Scientist: A methionine, set on a helix and ringed by binder side chains, marks this site on an Lrp/AsnC family transcriptional regulator from Candidatus Bathyarchaeota. The binder is a nanobody, numbered sequentially along its chain.

The target is: MPIAFVLINAEIGSEGEVLQALRDIEGIEEAYSVYGVYDIVAKVKAESMDKLKDIVTWRIRRLNKVRSTLTMIVIEEMQR

The starting nanobody is: EVQLVESGGGLVQAGGSLRLSCVASGIDVGYYPLAWYRQPPGNERDWVATIVGNRLYYADSVKGRFTVSRDNAKNTLYLQMNSLEPEDTATYYCWDWEYDIWGQGTLVTVSS

Folding the sequences together gives this model.
């Protein structure tokens, strides 16, 4: 199943609101508020690349108070 | 500024082949995830294929018939379409994951 990490910048002071709004989005497996150039990192998993695109473009990027995003698509996972 | 320009569309008979091109500027096709979409007349855009690094993903309807490739020296993404069917008639678009940029599209018409 395709996986992406989406780095999210929120409007100042809205980081918590955005983090909570991610809970309502199907396909977000994990999300973390972080300290750095971006405010939030979300792990998104979907059944296909098209479904992954819909989550990122129509759900995440259209959230209220989201200023910008950067999407990194997983090519390979470390095997243990 | 990121731009994507599709070309290579035209009229082709069922069973035929056609190769589409998407020339990128402002991004490097070798590093940025890119996709092909198509919009049949009177319908919404449907996903066709995605390329991410060395991984290729295809819609079930085109698997085995369509192939995505790229030429990094020309900064160009290709869609090779074989065994074309009338249902493949659509405007084909190149799309960029990172900047959410679409090209203008190129029309493919498959006649029976």
């Amino acid at each position: 199943m395709p996986i992406a990490f989406v780095l999210i910048n929120a409007e100042i002071g809205s980081e918590g609101e955005v983090l909570q709004a991610l809970r309502d989005i199907e396909g977000i497996e994990e999300a973390y508020s972080v300290y750095g150039v971006y405010d939030i990192v979300a792990k998104v998993k979907a059944e296909s690349m098209d479904k992954l695109k819909d989550i990122v473009t129509w759900r995440i990027r259209r959230l209220n108070k989201v200023r910008s995003t950067l999407t990194m698509i997983v090519i390979e996972e470390m095997q243990r | 500024e990121v731009q994507l320009v599709e070309s290579g569309g035209g009229l082709v008979q069922a069973g035929g082949s056609l190769r589409l091109s998407c020339v990128a500027s402002g991004i490097d096709v070798g590093y940025y995830p890119l996709a092909w979409y198509r919009q049949p007349p009177g319908n919404e855009r449907d996903w066709v294929a995605t390329i991410v690094g060395n991984r290729l993903y295809y819609a079930d309807s085109v698997k085995g018939r369509f192939t995505v490739s790229r030429d990094n020296a020309k900064n160009t993404l290709y869609l090779q379409m074989n065994s074309l069917e009338p249902e493949d008639t659509a405007t084909y678009y190149c799309w960029d994951w990172e900047y959410d940029i679409w090209g203008q599209g190129t029309l493919v018409t498959v006649s029976s």

How do they meet?

Colleague: Every structure and binding effect here is computed, so treat each as a plausible guess rather than a measurement. That methionine, target Met49, meets binder Trp47, Thr50, Tyr57 and Trp97. Trp97 reaches from this helix across to a target strand carrying Thr71 and Ile73, while binder Pro33, Val52 and Arg55 cover the patch formed by target Ile73 and Ile75. This design is our reference until a mutant improves on it.

Scientist: Is N54S, in CDR2, an improvement over the reference?

Colleague: No, it's predicted to be on par. Neither asparagine nor the smaller serine keeps contact with the target, which probably explains the indifference. Asn54 stays.

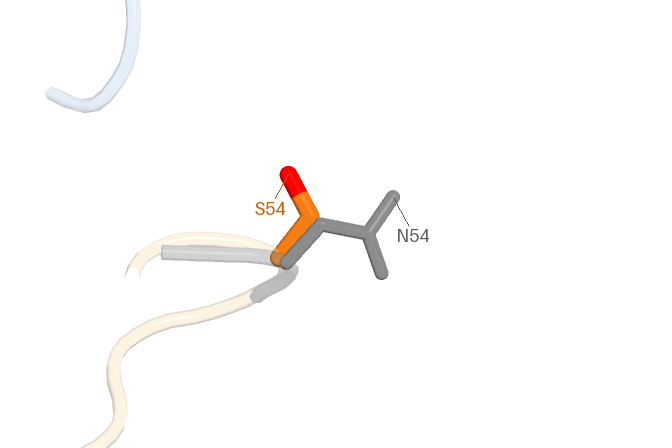
N54S, with no target residue near enough to draw; close-ups show old side chains in gray, new ones in orange and target residues in blue. Here and below, any dashes link polar atoms that lie close in one sampled model; the text counts only contacts that most of the models share.

Scientist: If Y57W and D100L go in, is the complex more or less stable?

Colleague: Less stable, by prediction. Binder Tyr57 rests against target Met49, and Asp100 in CDR3 grazes target Thr57 and Arg61. Tryptophan adds bulk, and leucine removes a negative charge near an arginine. Either could matter, but the mutant can't be placed reliably. Neither is kept.

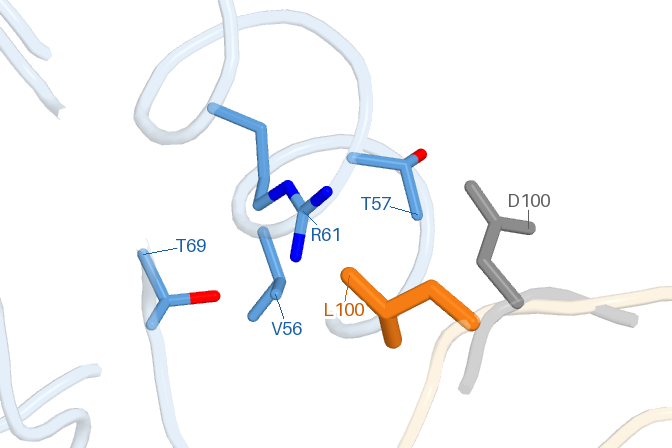
D100L with target Val56, Thr57, Arg61 and Thr69.

Scientist: Is the R55I mutant going to bind worse?

Colleague: No, it's expected to bind about equally. Binder Arg55 lies against target Ile75 and hydrogen-bonds to its backbone. Isoleucine gives up that bond but keeps the packing, suggesting that nonpolar contact is enough here. The reference is unchanged.

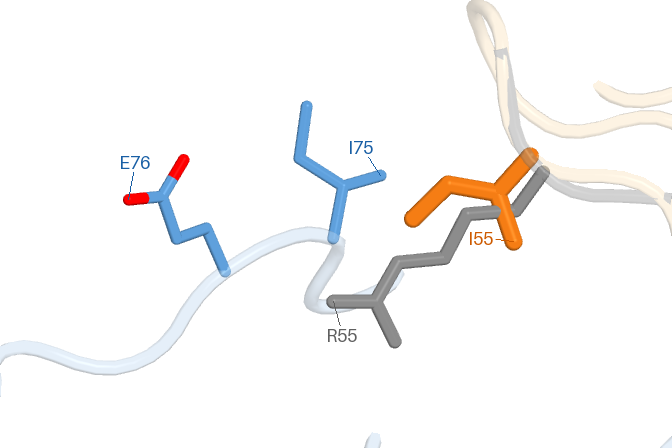
R55I beside target Ile75 and Glu76.

Scientist: What do V52F and D100L do to binding?

Colleague: They weaken predicted binding and are dropped. Val52 in CDR2 nestles against target Ile73 and Ile75, where a phenyl ring may not fit. Leucine again removes the charge near target Arg61. With no dependable structure, I can't separate the two.

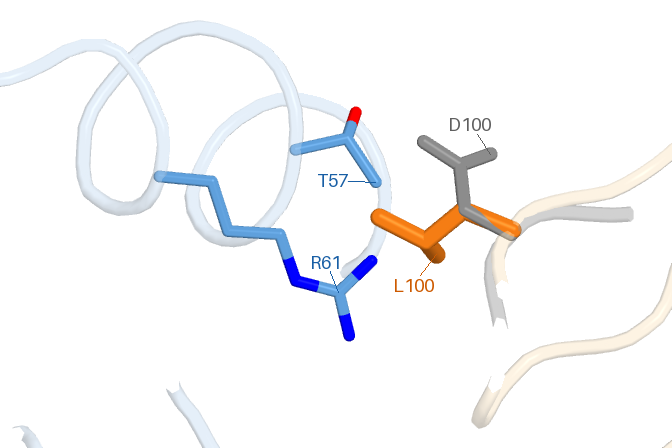
D100L near target Thr57 and Arg61, with the mutant laid onto the reference pose.

Scientist: Do V52S, R55K and D100P help or hurt?

Colleague: They hurt, in the prediction, so the reference stands. Serine offers less nonpolar surface to the target's isoleucines, lysine may not reproduce arginine's hydrogen bond to target Ile75, and proline constrains the CDR3 backbone. These are only possibilities, since the new contacts are unresolved.

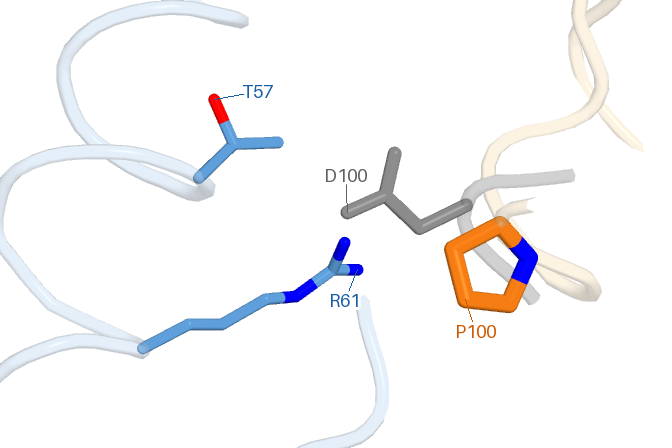
D100P near target Thr57 and Arg61, superimposed on the reference pose.

Scientist: What happens to affinity with T50G and W95F?

Colleague: Predicted affinity falls. Binder Thr50 touches target Met49, and Trp95 lies against target Lys53 and Thr57. Glycine removes a side chain and phenylalanine shrinks one, but no clear binding arrangement emerges to show which matters. Both are discarded.

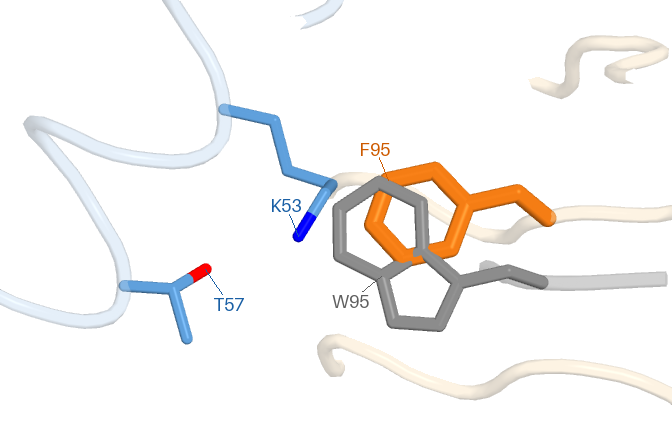
W95F with target Lys53 and Thr57.

Scientist: Is P33I, in CDR1, together with R55I an improvement?

Colleague: Yes, a predicted improvement. Binder Ile33 contacts target Ile73, as proline does, and Ile55 stays against target Ile75. Binder Trp97 gains a hydrogen bond to target Thr71, while Glu98 loses one to that residue's backbone. Since R55I alone is neutral, P33I probably supplies the gain, alone or through the pairing, perhaps by fitting Ile73 more closely. This mutant becomes the reference.

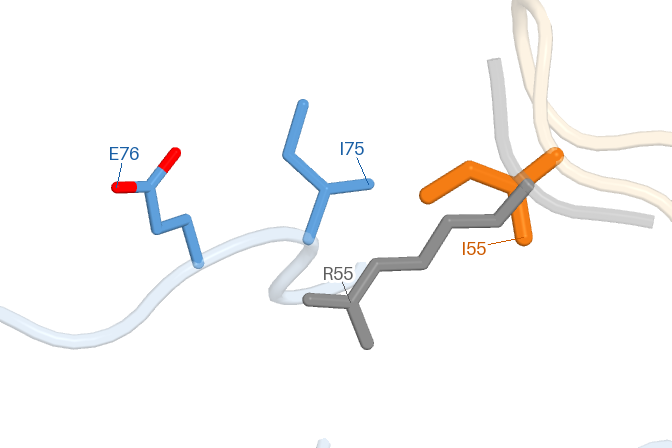
R55I with target Ile75 and Glu76.

Scientist: With I33T and Y57S, is the complex more or less stable?

Colleague: Much less stable, as modelled, and its geometry is uncertain. Threonine brings a hydroxyl to the position facing target Ile73, and serine removes the ring beside target Met49. Both plausibly erode hydrophobic contact. We keep Ile33 and Tyr57.

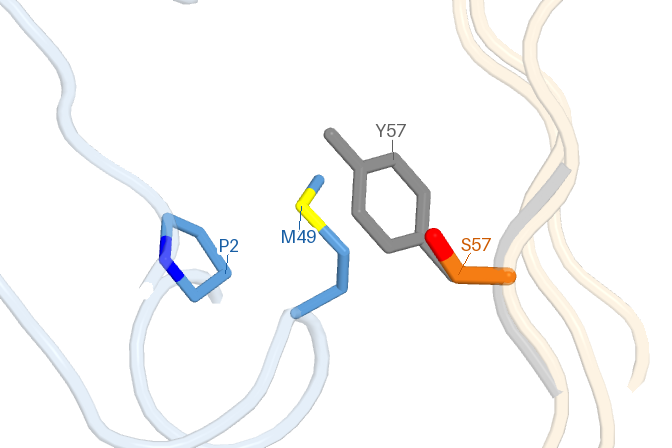
Y57S near target Pro2 and Met49, with the mutant laid onto the reference pose.

Scientist: Is a mutant with T50S, W97S and E98N going to bind worse?

Colleague: Yes, far worse by prediction, so none is kept. Binder Trp97 contacts target Met49, Leu52, Lys53, Val56, Thr71 and Ile73, a surface serine could hardly cover. That is my main suspect, but Thr50 also loses a methyl beside Met49, and Glu98 its charge near target Arg61. There's no trustworthy pose to settle it.

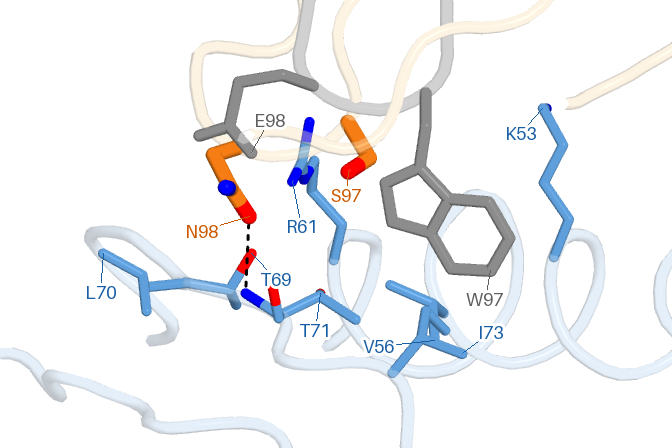
W97S and E98N among target Lys53, Val56, Arg61, Thr69, Leu70, Thr71 and Ile73.

Scientist: What do T50S and I55V do to binding?

Colleague: They're predicted to weaken it. Each trims a single carbon, one beside target Met49 and the other beside target Ile75. Looser packing is a reasonable inference, although the mutant's placement is unclear. The reference stays.

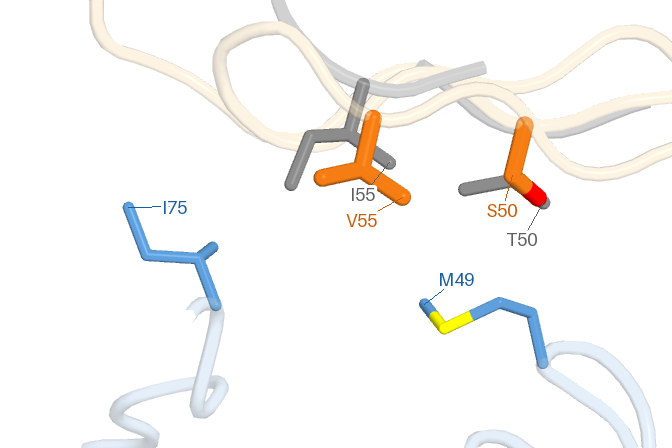
T50S and I55V with target Met49 and Ile75.

Scientist: Does V52I help or hurt?

Colleague: It hurts predicted binding badly. In this reference, binder Val52 sits against target Ile73. Isoleucine has similar chemistry and just one more carbon, yet no convincing complex forms. I infer that space is tight, and valine stays.

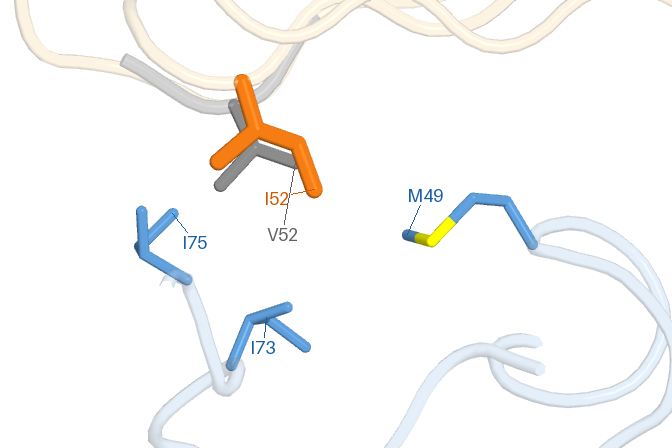
V52I with target Met49, Ile73 and Ile75.

Scientist: What happens to affinity with T50A, I55L and Y57L?

Colleague: Computed affinity falls sharply, and all are rejected. Binder Thr50 and Tyr57 both shrink beside target Met49, while leucine shifts the branch point facing target Ile75. The new contacts can't be read, but being nonpolar is apparently insufficient without a matching shape.

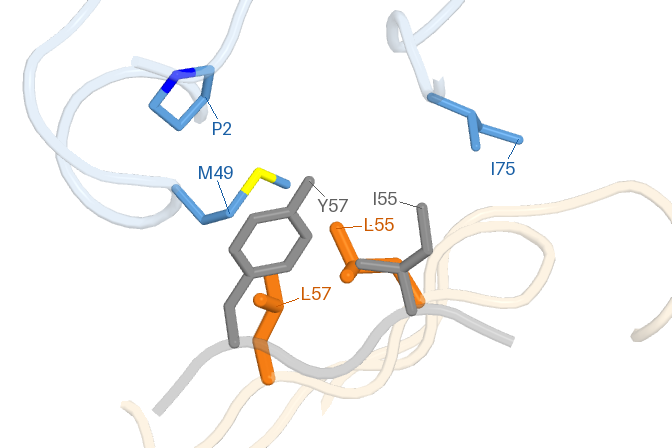
Y57L and I55L with target Pro2, Met49 and Ile75.

Scientist: Is T50M an improvement over the reference?

Colleague: No, it's a predicted step backward. The methionine still touches target Met49, but the binder's framework Trp47 loses its own contact there, perhaps crowded out. Binder Glu98 gains a salt bridge to target Arg61 and a hydrogen bond to the backbone of target Thr71, apparently without compensating. Thr50 stays.

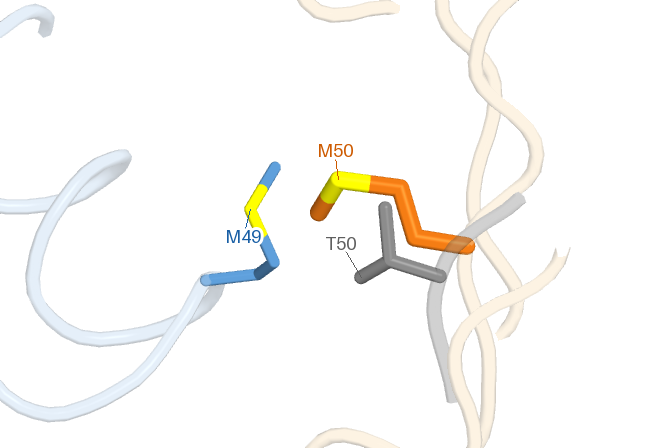
T50M against target Met49.

Scientist: If G30E, I55F and L56I go in, is the complex more or less stable?

Colleague: More stable, as computed, and all three enter the reference. Binder positions 30 and 56 have no lasting target contact before or after. Phe55 takes over the contact with target Ile75, and its broad ring may cover it better. Still, the other substitutions could shape the loops, so the credit belongs to the set.

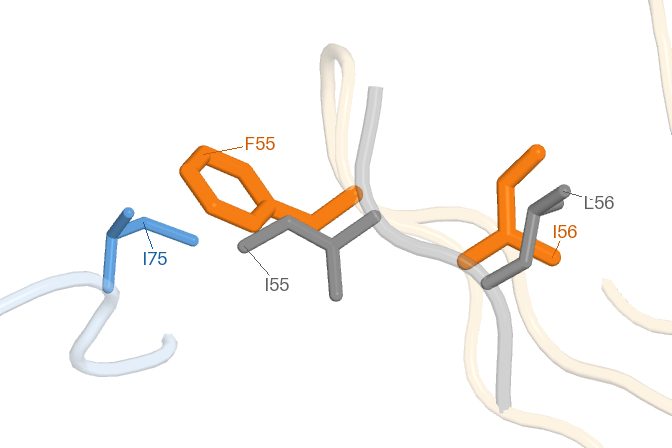
I55F and L56I with target Ile75.

Scientist: On this reference, is N54S going to bind worse?

Colleague: No, about equally in the prediction. Even next to Phe55, neither side chain engages the target, and Asn54 is retained.

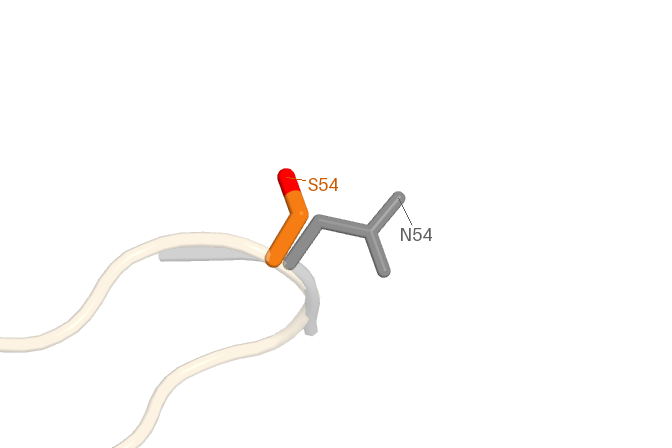
N54S, with no target residue close enough to show.

Scientist: What do F55L and W97I do to binding?

Colleague: They weaken modelled binding. Binder Leu55 still reaches target Ile75. Ile97 keeps the backbone hydrogen bond to target Arg61 and still touches Thr71, but loses tryptophan's hydrogen bond to Thr71 and its contacts with target Met49, Leu52, Lys53, Val56 and Ile73. The missing indole is the likelier cause, though it isn't isolated. Neither substitution is kept.

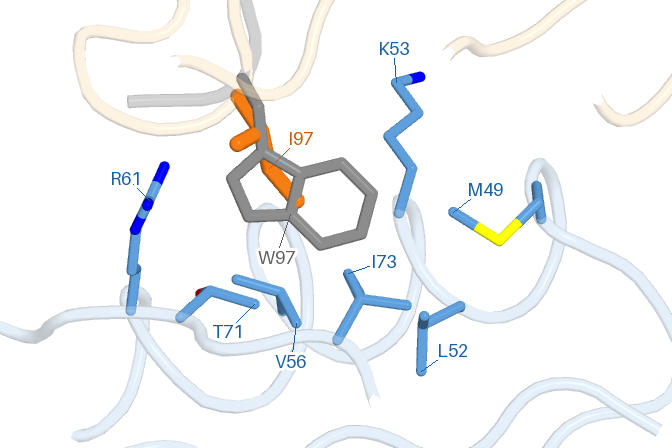
W97I among target Met49, Leu52, Lys53, Val56, Arg61, Thr71 and Ile73.

Scientist: Does T50R help or hurt?

Colleague: It's expected to hurt severely, so Thr50 stays. The mutant has no well-defined pose, but a long, charged side chain probably fits poorly where compact threonine meets the nonpolar target Met49.

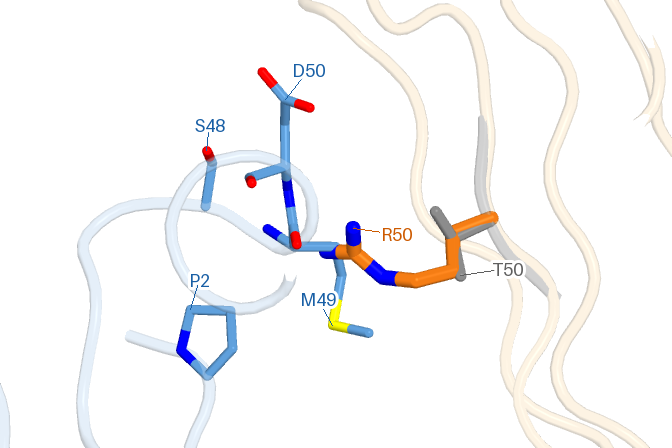
T50R near target Pro2, Ser48, Met49 and Asp50, overlaid on the reference pose.

Scientist: What happens to affinity when W95L goes into CDR3?

Colleague: Predicted affinity rises substantially, making this the reference. Leucine keeps tryptophan's contact with target Lys53, and the surroundings adjust. Binder Trp47 now touches target Ser48, Trp97 hydrogen-bonds to the backbone of target Met49, and the backbone hydrogen bond to target Arg61 passes from Trp97 to Glu98. Binder Tyr37 loses contact with Lys53, and Trp97 with target Val56.

Leucine may let the surfaces settle together better. Smaller size may not be the whole reason, since phenylalanine here fares poorly, albeit alongside T50G in the starting design.

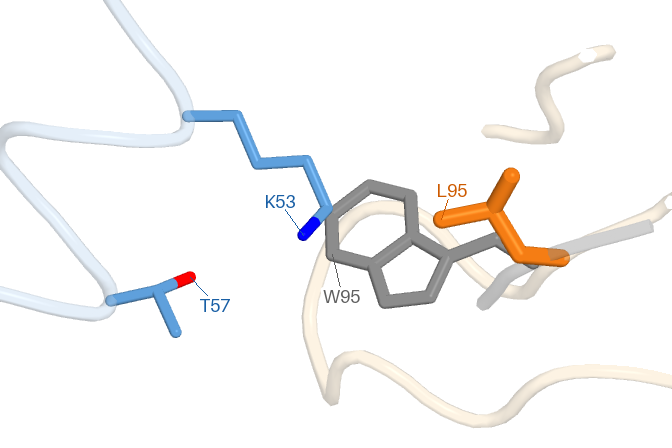
W95L with target Lys53 and Thr57.

Scientist: Is N54S an improvement in this setting?

Colleague: No, it's computed to be on par. The position makes no sustained target contact with either residue, so the reference keeps asparagine.

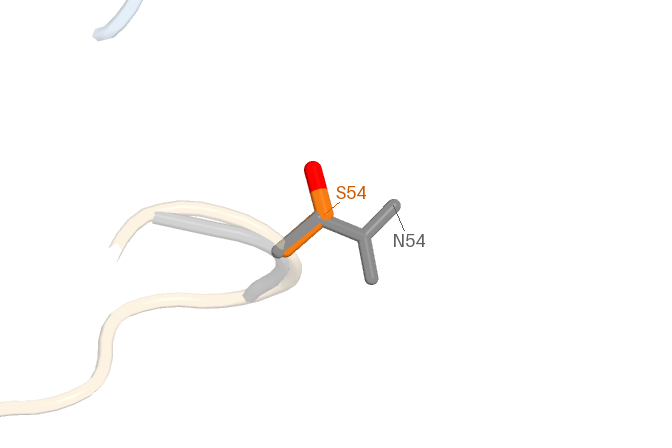
N54S, with no target residue within drawing range.

Scientist: Which design comes out best overall?

Colleague: The one carrying G30E, P33I, R55F, L56I and W95L. It's predicted to bind far better than the start, and its interface is modelled with confidence.

Its sequence is: EVQLVESGGGLVQAGGSLRLSCVASGIDVEYYILAWYRQPPGNERDWVATIVGNFIYYADSVKGRFTVSRDNAKNTLYLQMNSLEPEDTATYYCLDWEYDIWGQGTLVTVSS

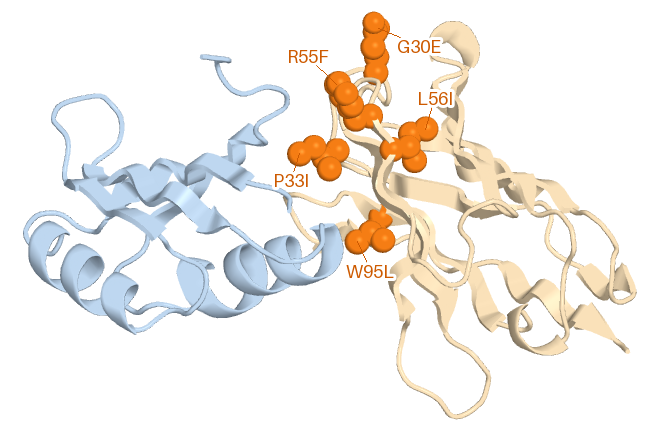
The whole final complex, with the target pale blue, the binder pale orange and side chains that differ from the start as orange spheres.

Scientist: So what does this target want from a binder?

Colleague: The predictions favor closely fitted nonpolar contact. Target Met49 takes compact Thr50 and aromatic Tyr57, while the binder's large Trp97 ring bridges helix and strand. Target Ile73 takes branched Ile33 and small Val52. Target Ile75 accepts more than one side chain at binder position 55, with phenylalanine in the best design. Against target Lys53, binder position 95 is much better as leucine than as tryptophan.

Polar contacts surround that core in the favored design: binder Tyr37 hydrogen-bonds to target Asp50, with binder Trp47 alongside, Glu98 engages target Arg61 and Thr71, and Asp100 forms a salt bridge with target Lys53.

The predictions argue most directly against long side chains at binder position 50 and even slight enlargement at 52. They also discourage shrinking Thr50 or Trp97 and replacing Tyr57 or Asp100, though that evidence comes only from combined substitutions.